The target is a bacterial FABP family protein.

Target sequence: MATALPTVLASLIGTFAGAGAGEFPTVDPFRYREEVSFVSNGSPVLAYRQRTWDPDSGRPMHAEDGFLRLAGDTRVELLLAHSFGLTEVQEGDLEVEGAPGGVLRLRLASTAIGVAGSAKPVDAVRRELTLDGDALLSELWMSYDGVQSQHLVSELHRVG

Starting binder sequence: MRQMTLADVQELMKRLIKEVKEEHPELSDNEVKKQAVREAKKFLDENGNDDGQYNLYQLLIGL

This is the structural model for those sequences.
């Protein structure tokens, strides 16, 4: 019993796959295929990995890597690096509705953002993850120049 | 044509935005950028520039 993941996070363990769509004011609406995984790495945190691909060509698009941590009974932290040159600390709340097999919701917002020299600044990132059984809904909102302008919605299902 | 780096695609986008704005002065800044993205995607596709397409996607966040 060397390391124990908090029980409330254990339902996230696995791989989820599906599709998503993005809405940006500066591009036509677009679709993508997505995979998300949460893996226990032998410590009380989950390793987080996200990848997307163009559904037609299979060309890689966005990627995220990081760690999800429980910072208090209902507080969560997500530490991330993004393929487009952004790093961030996201913090927020975890809620569980119902018992047993209830709906898990994570509501996170950026509290620190690092930007590579070749990338353009993003003001804020907010995300919500909703796990209901084998269904994972992932939403992300991004603000640029003080205006929330970018929204991504992914509908995923557990595949492993 | 060589595969385009991130810097190459940034320069392509600057050029296309300027050209679209000149050709279509009636468009809003967002519509100019949207049209420039369409033209960049077409150009990169026609030239088999897979790295360019990837790098274009990486820039869309801040466009």
């Amino acid at each position: 019993m060397a390391t124990a993941l908090p029980t409330v996070l254990a339902s996230l363990i696995g791989t989820f796959a599906g599709a998503g769509a993005g809405e940006f004011p500066t591009v036509d609406p677009f679709r993508y295929r997505e995979e998300v995984s949460f893996v226990s790495n032998g410590s009380p945190v989950l390793a987080y990995r996200q990848r997307t691909w163009d559904p037609d060509s299979g060309r890689p698009m966005h990627a995220e890597d990081g760690f999800l941590r429980l910072a208090g009974d209902t507080r969560v932290e997500l530490l991330l690096a993004h393929s487009f040159g952004l790093t961030e600390v996201q913090e927020g709340d975890l809620e569980v509705e119902g018992a047993p097999g209830g709906v898990l919701r994570l509501r996170l917002a950026s509290t620190a953002i690092g930007v590579a020299g070749s990338a353009k600044p993003v003001d804020a990132v907010r995300r919500e993850l909703t796990l209901d059984g084998d269904a994972l809904l992932s939403e992300l909102w991004m603000s640029y120049d003080g205006v929330q302008s970018q929204h991504l919605v992914s509908e995923l299902h557990r595949v492993g | 044509m060589r595969q385009m780096t991130l810097a190459d695609v940034q320069e392509l986008m600057k050029r296309l935005i300027k050209e679209v704005k000149e050709e279509h002065p009636e468009l809003s800044d967002n519509e100019v950028k949207k049209q420039a993205v369409r033209e960049a995607k077409k150009f990169l596709d026609e030239n088999g520039n897979d790295d360019g397409q990837y790098n274009l996607y990486q820039l869309l966040i801040g466009l």

All structures and changes in binding described here come from computation, and none has been checked by experiment.

Q: What does G62F+L63I do at the binder's C-terminal end?

A: Computed binding goes down. Phe62 only grazes the target's Lys120, much as the glycine did. Ile63 keeps the packing on target Thr26 and adds a backbone hydrogen bond to target Tyr144, but the binder's Ile61 loses its contact with target Phe24 and its backbone hydrogen bond to target Gln150. That disturbance may explain the drop, and the starting design is kept.

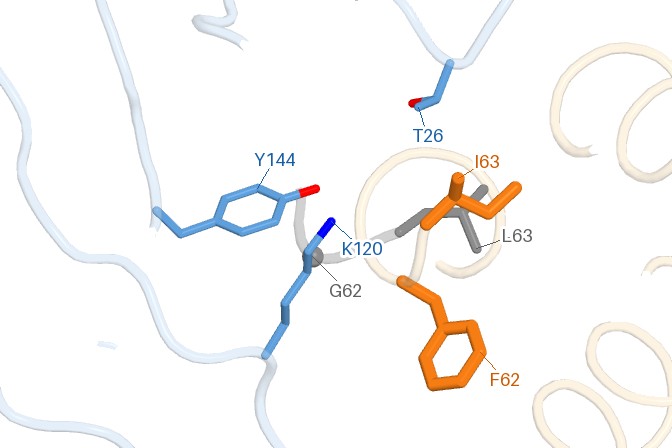
G62F+L63I near target Thr26, Lys120 and Tyr144, with old side chains in gray, new ones in orange and target residues in blue. In every panel, a dashed line is a polar contact in that particular model; only those that persist from model to model count as bonds in the text.

Q: How does K34L+Y57M, in the second and third helices, compare with the start?

A: It brings a large predicted loss, and the model cannot place the binder reliably. In the starting design, Lys34 lies along the target's Thr26, Val27 and Asp28, while Tyr57 rests on its Phe30, Met61 and His62. The pair removes both a positive charge and an aromatic ring, and either could matter.

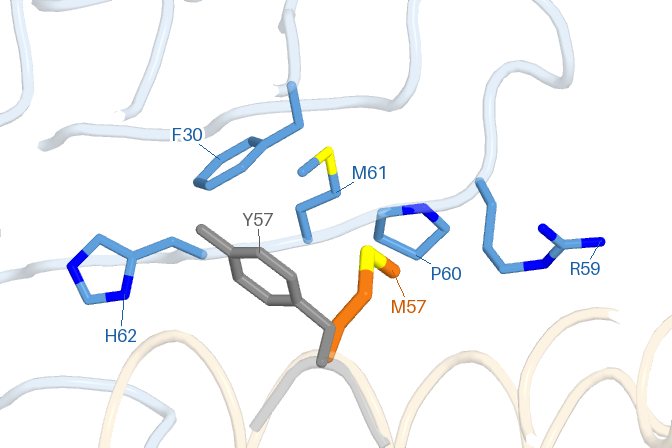
Y57M, laid onto the earlier pose, among target Phe30, Arg59, Pro60, Met61 and His62.

Q: What about K33R+L60N, in the same two helices?

A: The calculation strongly disfavors it and finds no dependable binding mode. Lys33 originally packs against target Thr26, and Leu60 against target Phe24 and Val27. Arginine preserves the charge, whereas a polar asparagine seems ill suited to those greasy neighbors, though the two effects cannot be separated.

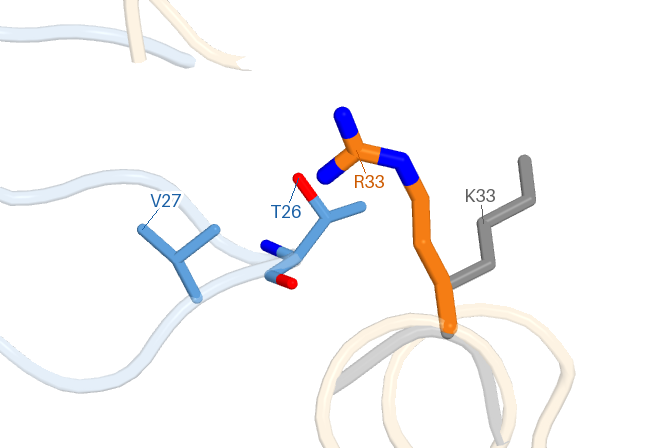
K33R, laid onto the earlier pose, beside target Thr26 and Val27.

Q: What happens with K34L alone?

A: Predicted affinity is much lower, and the pose is uncertain, so this mutation is damaging even without Y57M. Lys34 forms a backbone-to-backbone hydrogen bond with target Thr26, which leucine could in principle keep. The loss therefore probably comes from the side chain, as a long, positive lysine suits the loop bearing target Asp28 better than a branched hydrocarbon does.

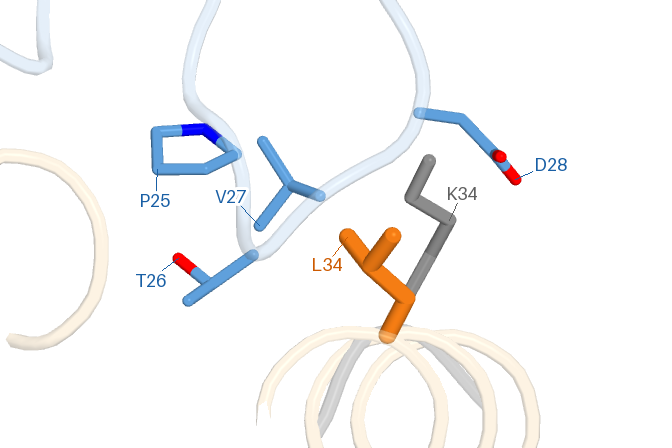
K34L, laid onto the earlier pose, along target Pro25, Thr26, Val27 and Asp28.

Q: How does L6A+G62K, in the first and third helices, fare?

A: It is predicted to be highly deleterious, with no trustworthy pose. Both original residues barely reach the target, Leu6 at Ser118 and Gly62 at Lys120 and Tyr144, so lost contacts explain little. The new lysine might be repelled by target Lys120, or the smaller alanine might loosen the binder's own fold.

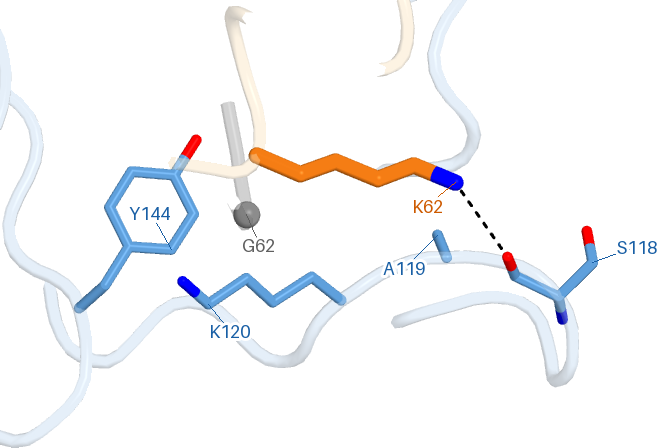
G62K near target Ser118, Ala119, Lys120 and Tyr144.

Q: What comes of Q53I+G62M, both in the third helix?

A: Computed binding goes up, making this the best design so far, and both mutations carry forward. Ile53 packs on target Arg59 as the glutamine did, and the binder's Asp45 gains a salt bridge to that arginine. Met62 now lies against target Ala119 and Lys120. A flexible, uncharged side chain may fit there more easily than phenylalanine or lysine, but neither mutation can be credited alone.

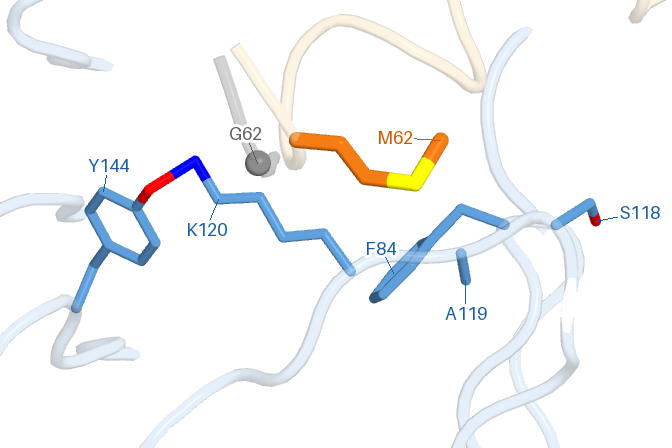
G62M with target Phe84, Ser118, Ala119, Lys120 and Tyr144.

Q: What does Q58M do to this design?

A: Predicted affinity falls sharply, and the binder's placement becomes doubtful. Gln58 hydrogen-bonds to the target's Ser83 and to the backbone of its Met61, while packing on its Phe84. Methionine has a similar length but lacks the amide, suggesting that the site needs hydrogen bonds as well as bulk.

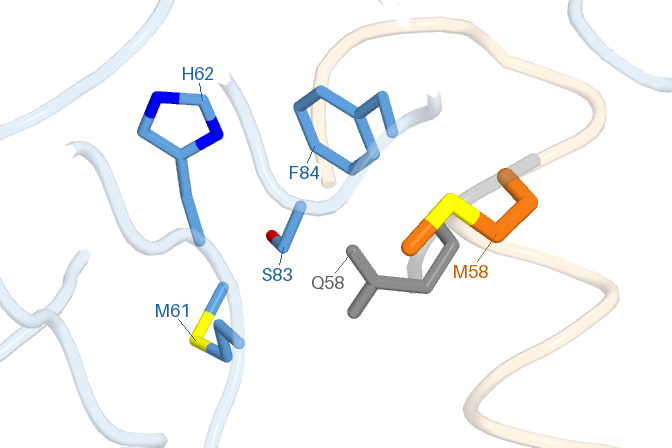
Q58M among target Met61, His62, Ser83 and Phe84.

Q: And Y57E+L63I, in the third helix and the tail?

A: This pair is heavily disfavored by the calculation, which settles on no reliable pose. In the best design so far, Tyr57 hydrogen-bonds to target Asp54 and packs on target Met61, while Leu63 touches target Thr26. Glutamate would remove the ring and bring a negative charge near Asp54, making it the likelier cause, though this is unproven.

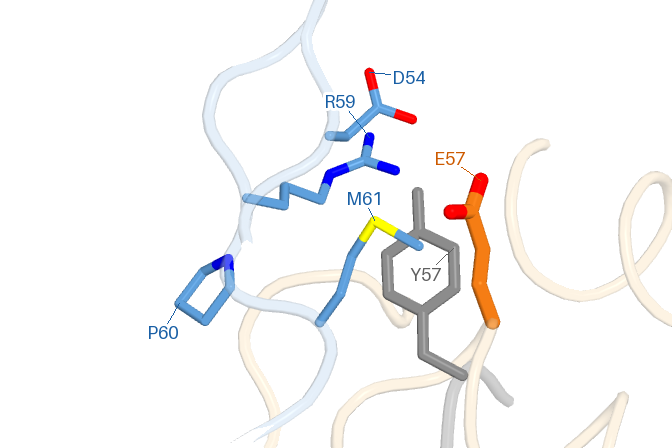
Y57E near target Asp54, Arg59, Pro60 and Met61.

Q: What is the effect of I53V+Y57F, a helical turn apart?

A: The result is a large predicted loss. Val53 still packs on target Arg59 and Phe57 on target Met61, but the hydrogen bond to target Asp54 disappears with the tyrosine hydroxyl. This suggests the ring alone is insufficient, although the shorter valine may share the blame.

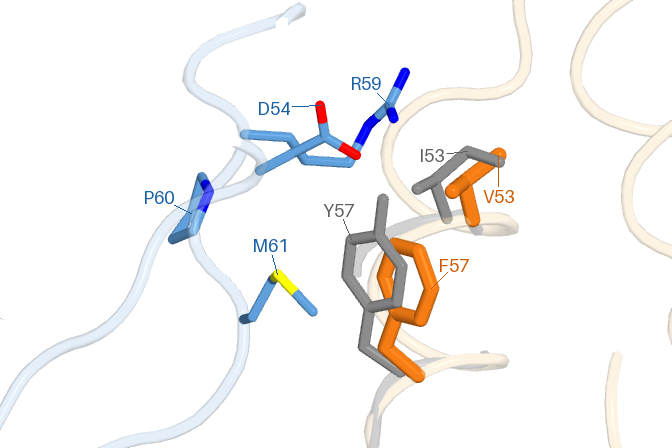
I53V+Y57F beside target Asp54, Arg59, Pro60 and Met61.

Q: How does Y57R fare as a single mutation?

A: Computed binding drops steeply, and no convincing pose emerges. Arginine could in principle pair with target Asp54, but it would sit near target Arg59 and give up the ring that rests on target Met61. Taken together, the variants here suggest that the site favors tyrosine's combination of ring and hydroxyl.

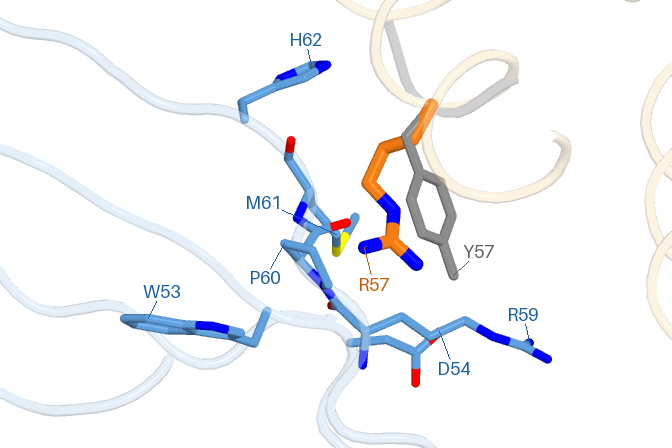
Y57R, laid onto the earlier pose, among target Trp53, Asp54, Arg59, Pro60, Met61 and His62.

Q: What does I61W do, late in the third helix?

A: It is predicted to be beneficial and joins Q53I+G62M in the best design so far. Trp61 retains isoleucine's packing on the target's Phe24, Phe84 and Met142 and the backbone hydrogen bond to its Gln150, and also reaches its His62 and Leu152. The broad indole appears to fill this largely hydrophobic pocket more completely. Elsewhere, the binder's Lys41 gains a salt bridge to target Asp54, and its Gln58 now packs on target Ser83.

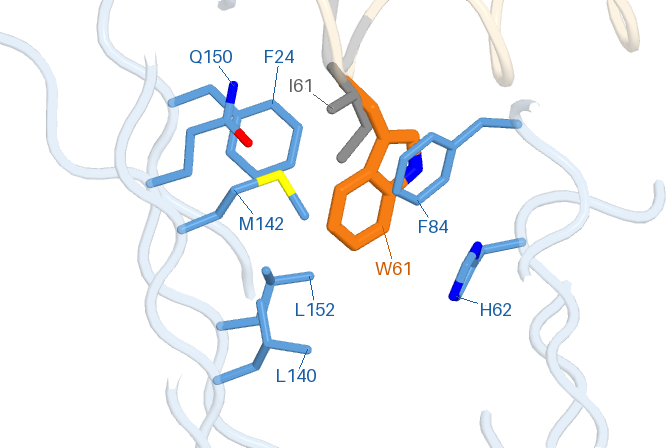
I61W among target Phe24, His62, Phe84, Leu140, Met142, Gln150 and Leu152.

Q: Where does R38P+L60F, in the second and third helices, leave binding?

A: Predicted affinity is lower. Phe60 extends leucine's contact with target Val27 to target Phe24 and Phe30, but Pro38 gives up arginine's salt bridge to target Asp28 and makes no lasting contact. Proline also tends to disrupt helices, so it could be masking a useful change at position 60.

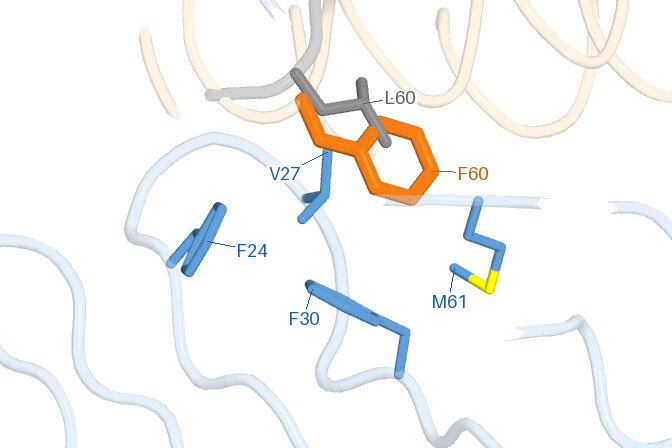
L60F near target Phe24, Val27, Phe30 and Met61.

Q: What about L63F, at the binder's last residue?

A: The calculation disfavors it. Phe63 packs on target Thr26 just as leucine does, so the larger ring finds no new partner. The salt bridge from the binder's Lys41 to target Asp54 is lost, but the local contacts offer no clear explanation.

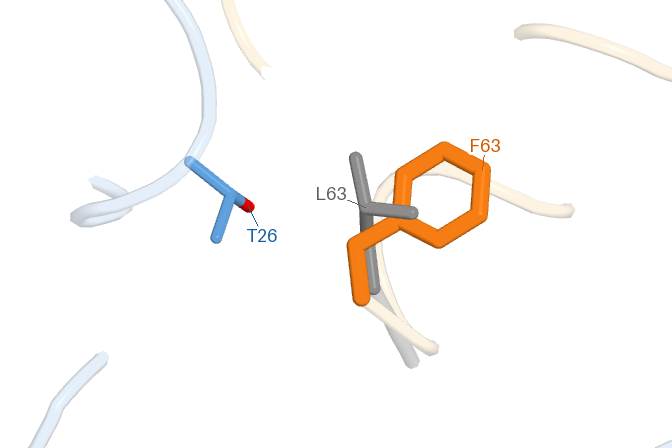
L63F beside target Thr26.

Q: What does Q10R do in the first helix?

A: It is predicted to be neutral, and Gln10 stays. Arginine makes the same hydrogen bond to the backbone of target Ser118. Either side chain can donate to a backbone carbonyl, and the added charge seems to contribute little.

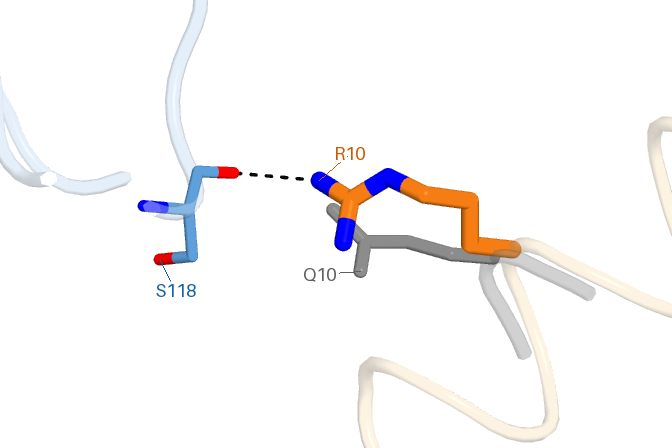
Q10R beside target Ser118.

Q: How does W61P+L63I compare with the best design so far?

A: Computed binding goes down. Pro61 still touches the target's His62 and Phe84, but loses its Phe24, Met142 and Leu152, and the backbone hydrogen bond shifts from target Gln150 to target Tyr144. Ile63 only brushes target Thr26. The binder's Tyr57 gains a backbone hydrogen bond to target His62, which apparently cannot offset the emptier pocket.

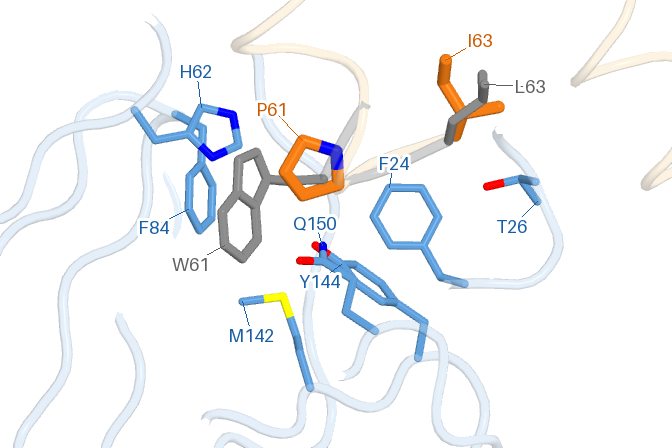
W61P+L63I with target Phe24, Thr26, His62, Phe84, Met142, Tyr144 and Gln150.

Q: What does L63I do by itself?

A: Predicted affinity is essentially unchanged, and Leu63 is kept. Isoleucine makes only glancing contact with target Thr26, so tight packing there seems dispensable. This points to W61P as the source of the previous loss. It also casts suspicion on G62F and Y57E in their pairings with L63I, though those were made on earlier designs.

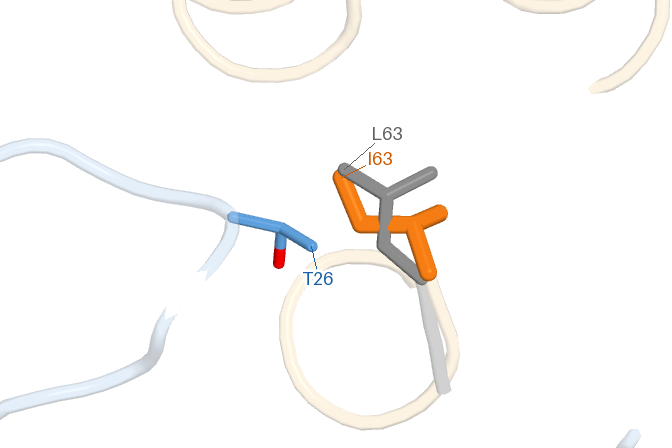
L63I beside target Thr26.

Q: What happens with Q10E?

A: Computed binding stays about level, and the mutation is not adopted. Glu10 loses the hydrogen bond to target Ser118 and only skims target Lys120, while the binder's Lys41 loses its salt bridge to target Asp54. Neither interaction therefore looks essential, and losing that bridge is unlikely to explain the L63F result by itself.

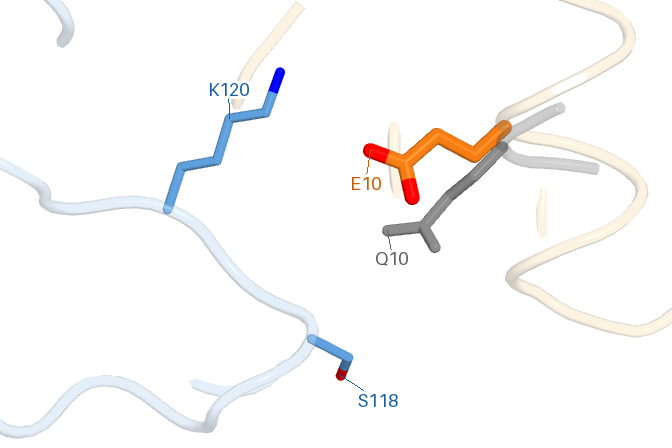
Q10E near target Ser118 and Lys120.

Q: Which design is best overall?

A: The one carrying Q53I+I61W+G62M. Its predicted affinity is far higher than that of the starting design, and its interface is modelled with confidence.

Final binder sequence: MRQMTLADVQELMKRLIKEVKEEHPELSDNEVKKQAVREAKKFLDENGNDDGIYNLYQLLWML

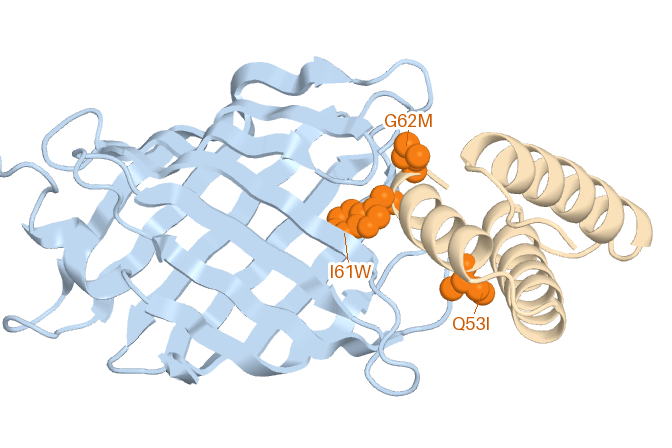
The final complex, with the target in pale blue, the binder in pale orange and side chains that differ from the start as orange spheres.

Q: What does this target want from a binder?

A: The predictions favor an interface built around the binder's third helix. Position 61 does best with tryptophan, filling the pocket lined by the target's Phe24, His62, Phe84, Met142 and Leu152. Tyr57 offers a ring to target Met61 and a hydroxyl to target Asp54, while Gln58 supplies an amide for target Ser83 and the Met61 backbone. Ile53 and Met62, favored as a pair, provide nonpolar packing on target Arg59 and on target Ala119 and Lys120, respectively.

In the second helix, the calculation favors Lys34 along the target loop from Thr26 to Asp28. Keeping Arg38 opposite target Asp28 and a hydrophobic residue at position 60 also looks prudent, though both were changed only in pairs. Binder position 10 tolerates either charge, and position 63 accepts leucine or isoleucine.

The predictions argue against replacing Lys34, Tyr57 or Gln58, and against phenylalanine at position 63. With less certainty, they also discourage proline in the contacting helices and lysine or phenylalanine at position 62.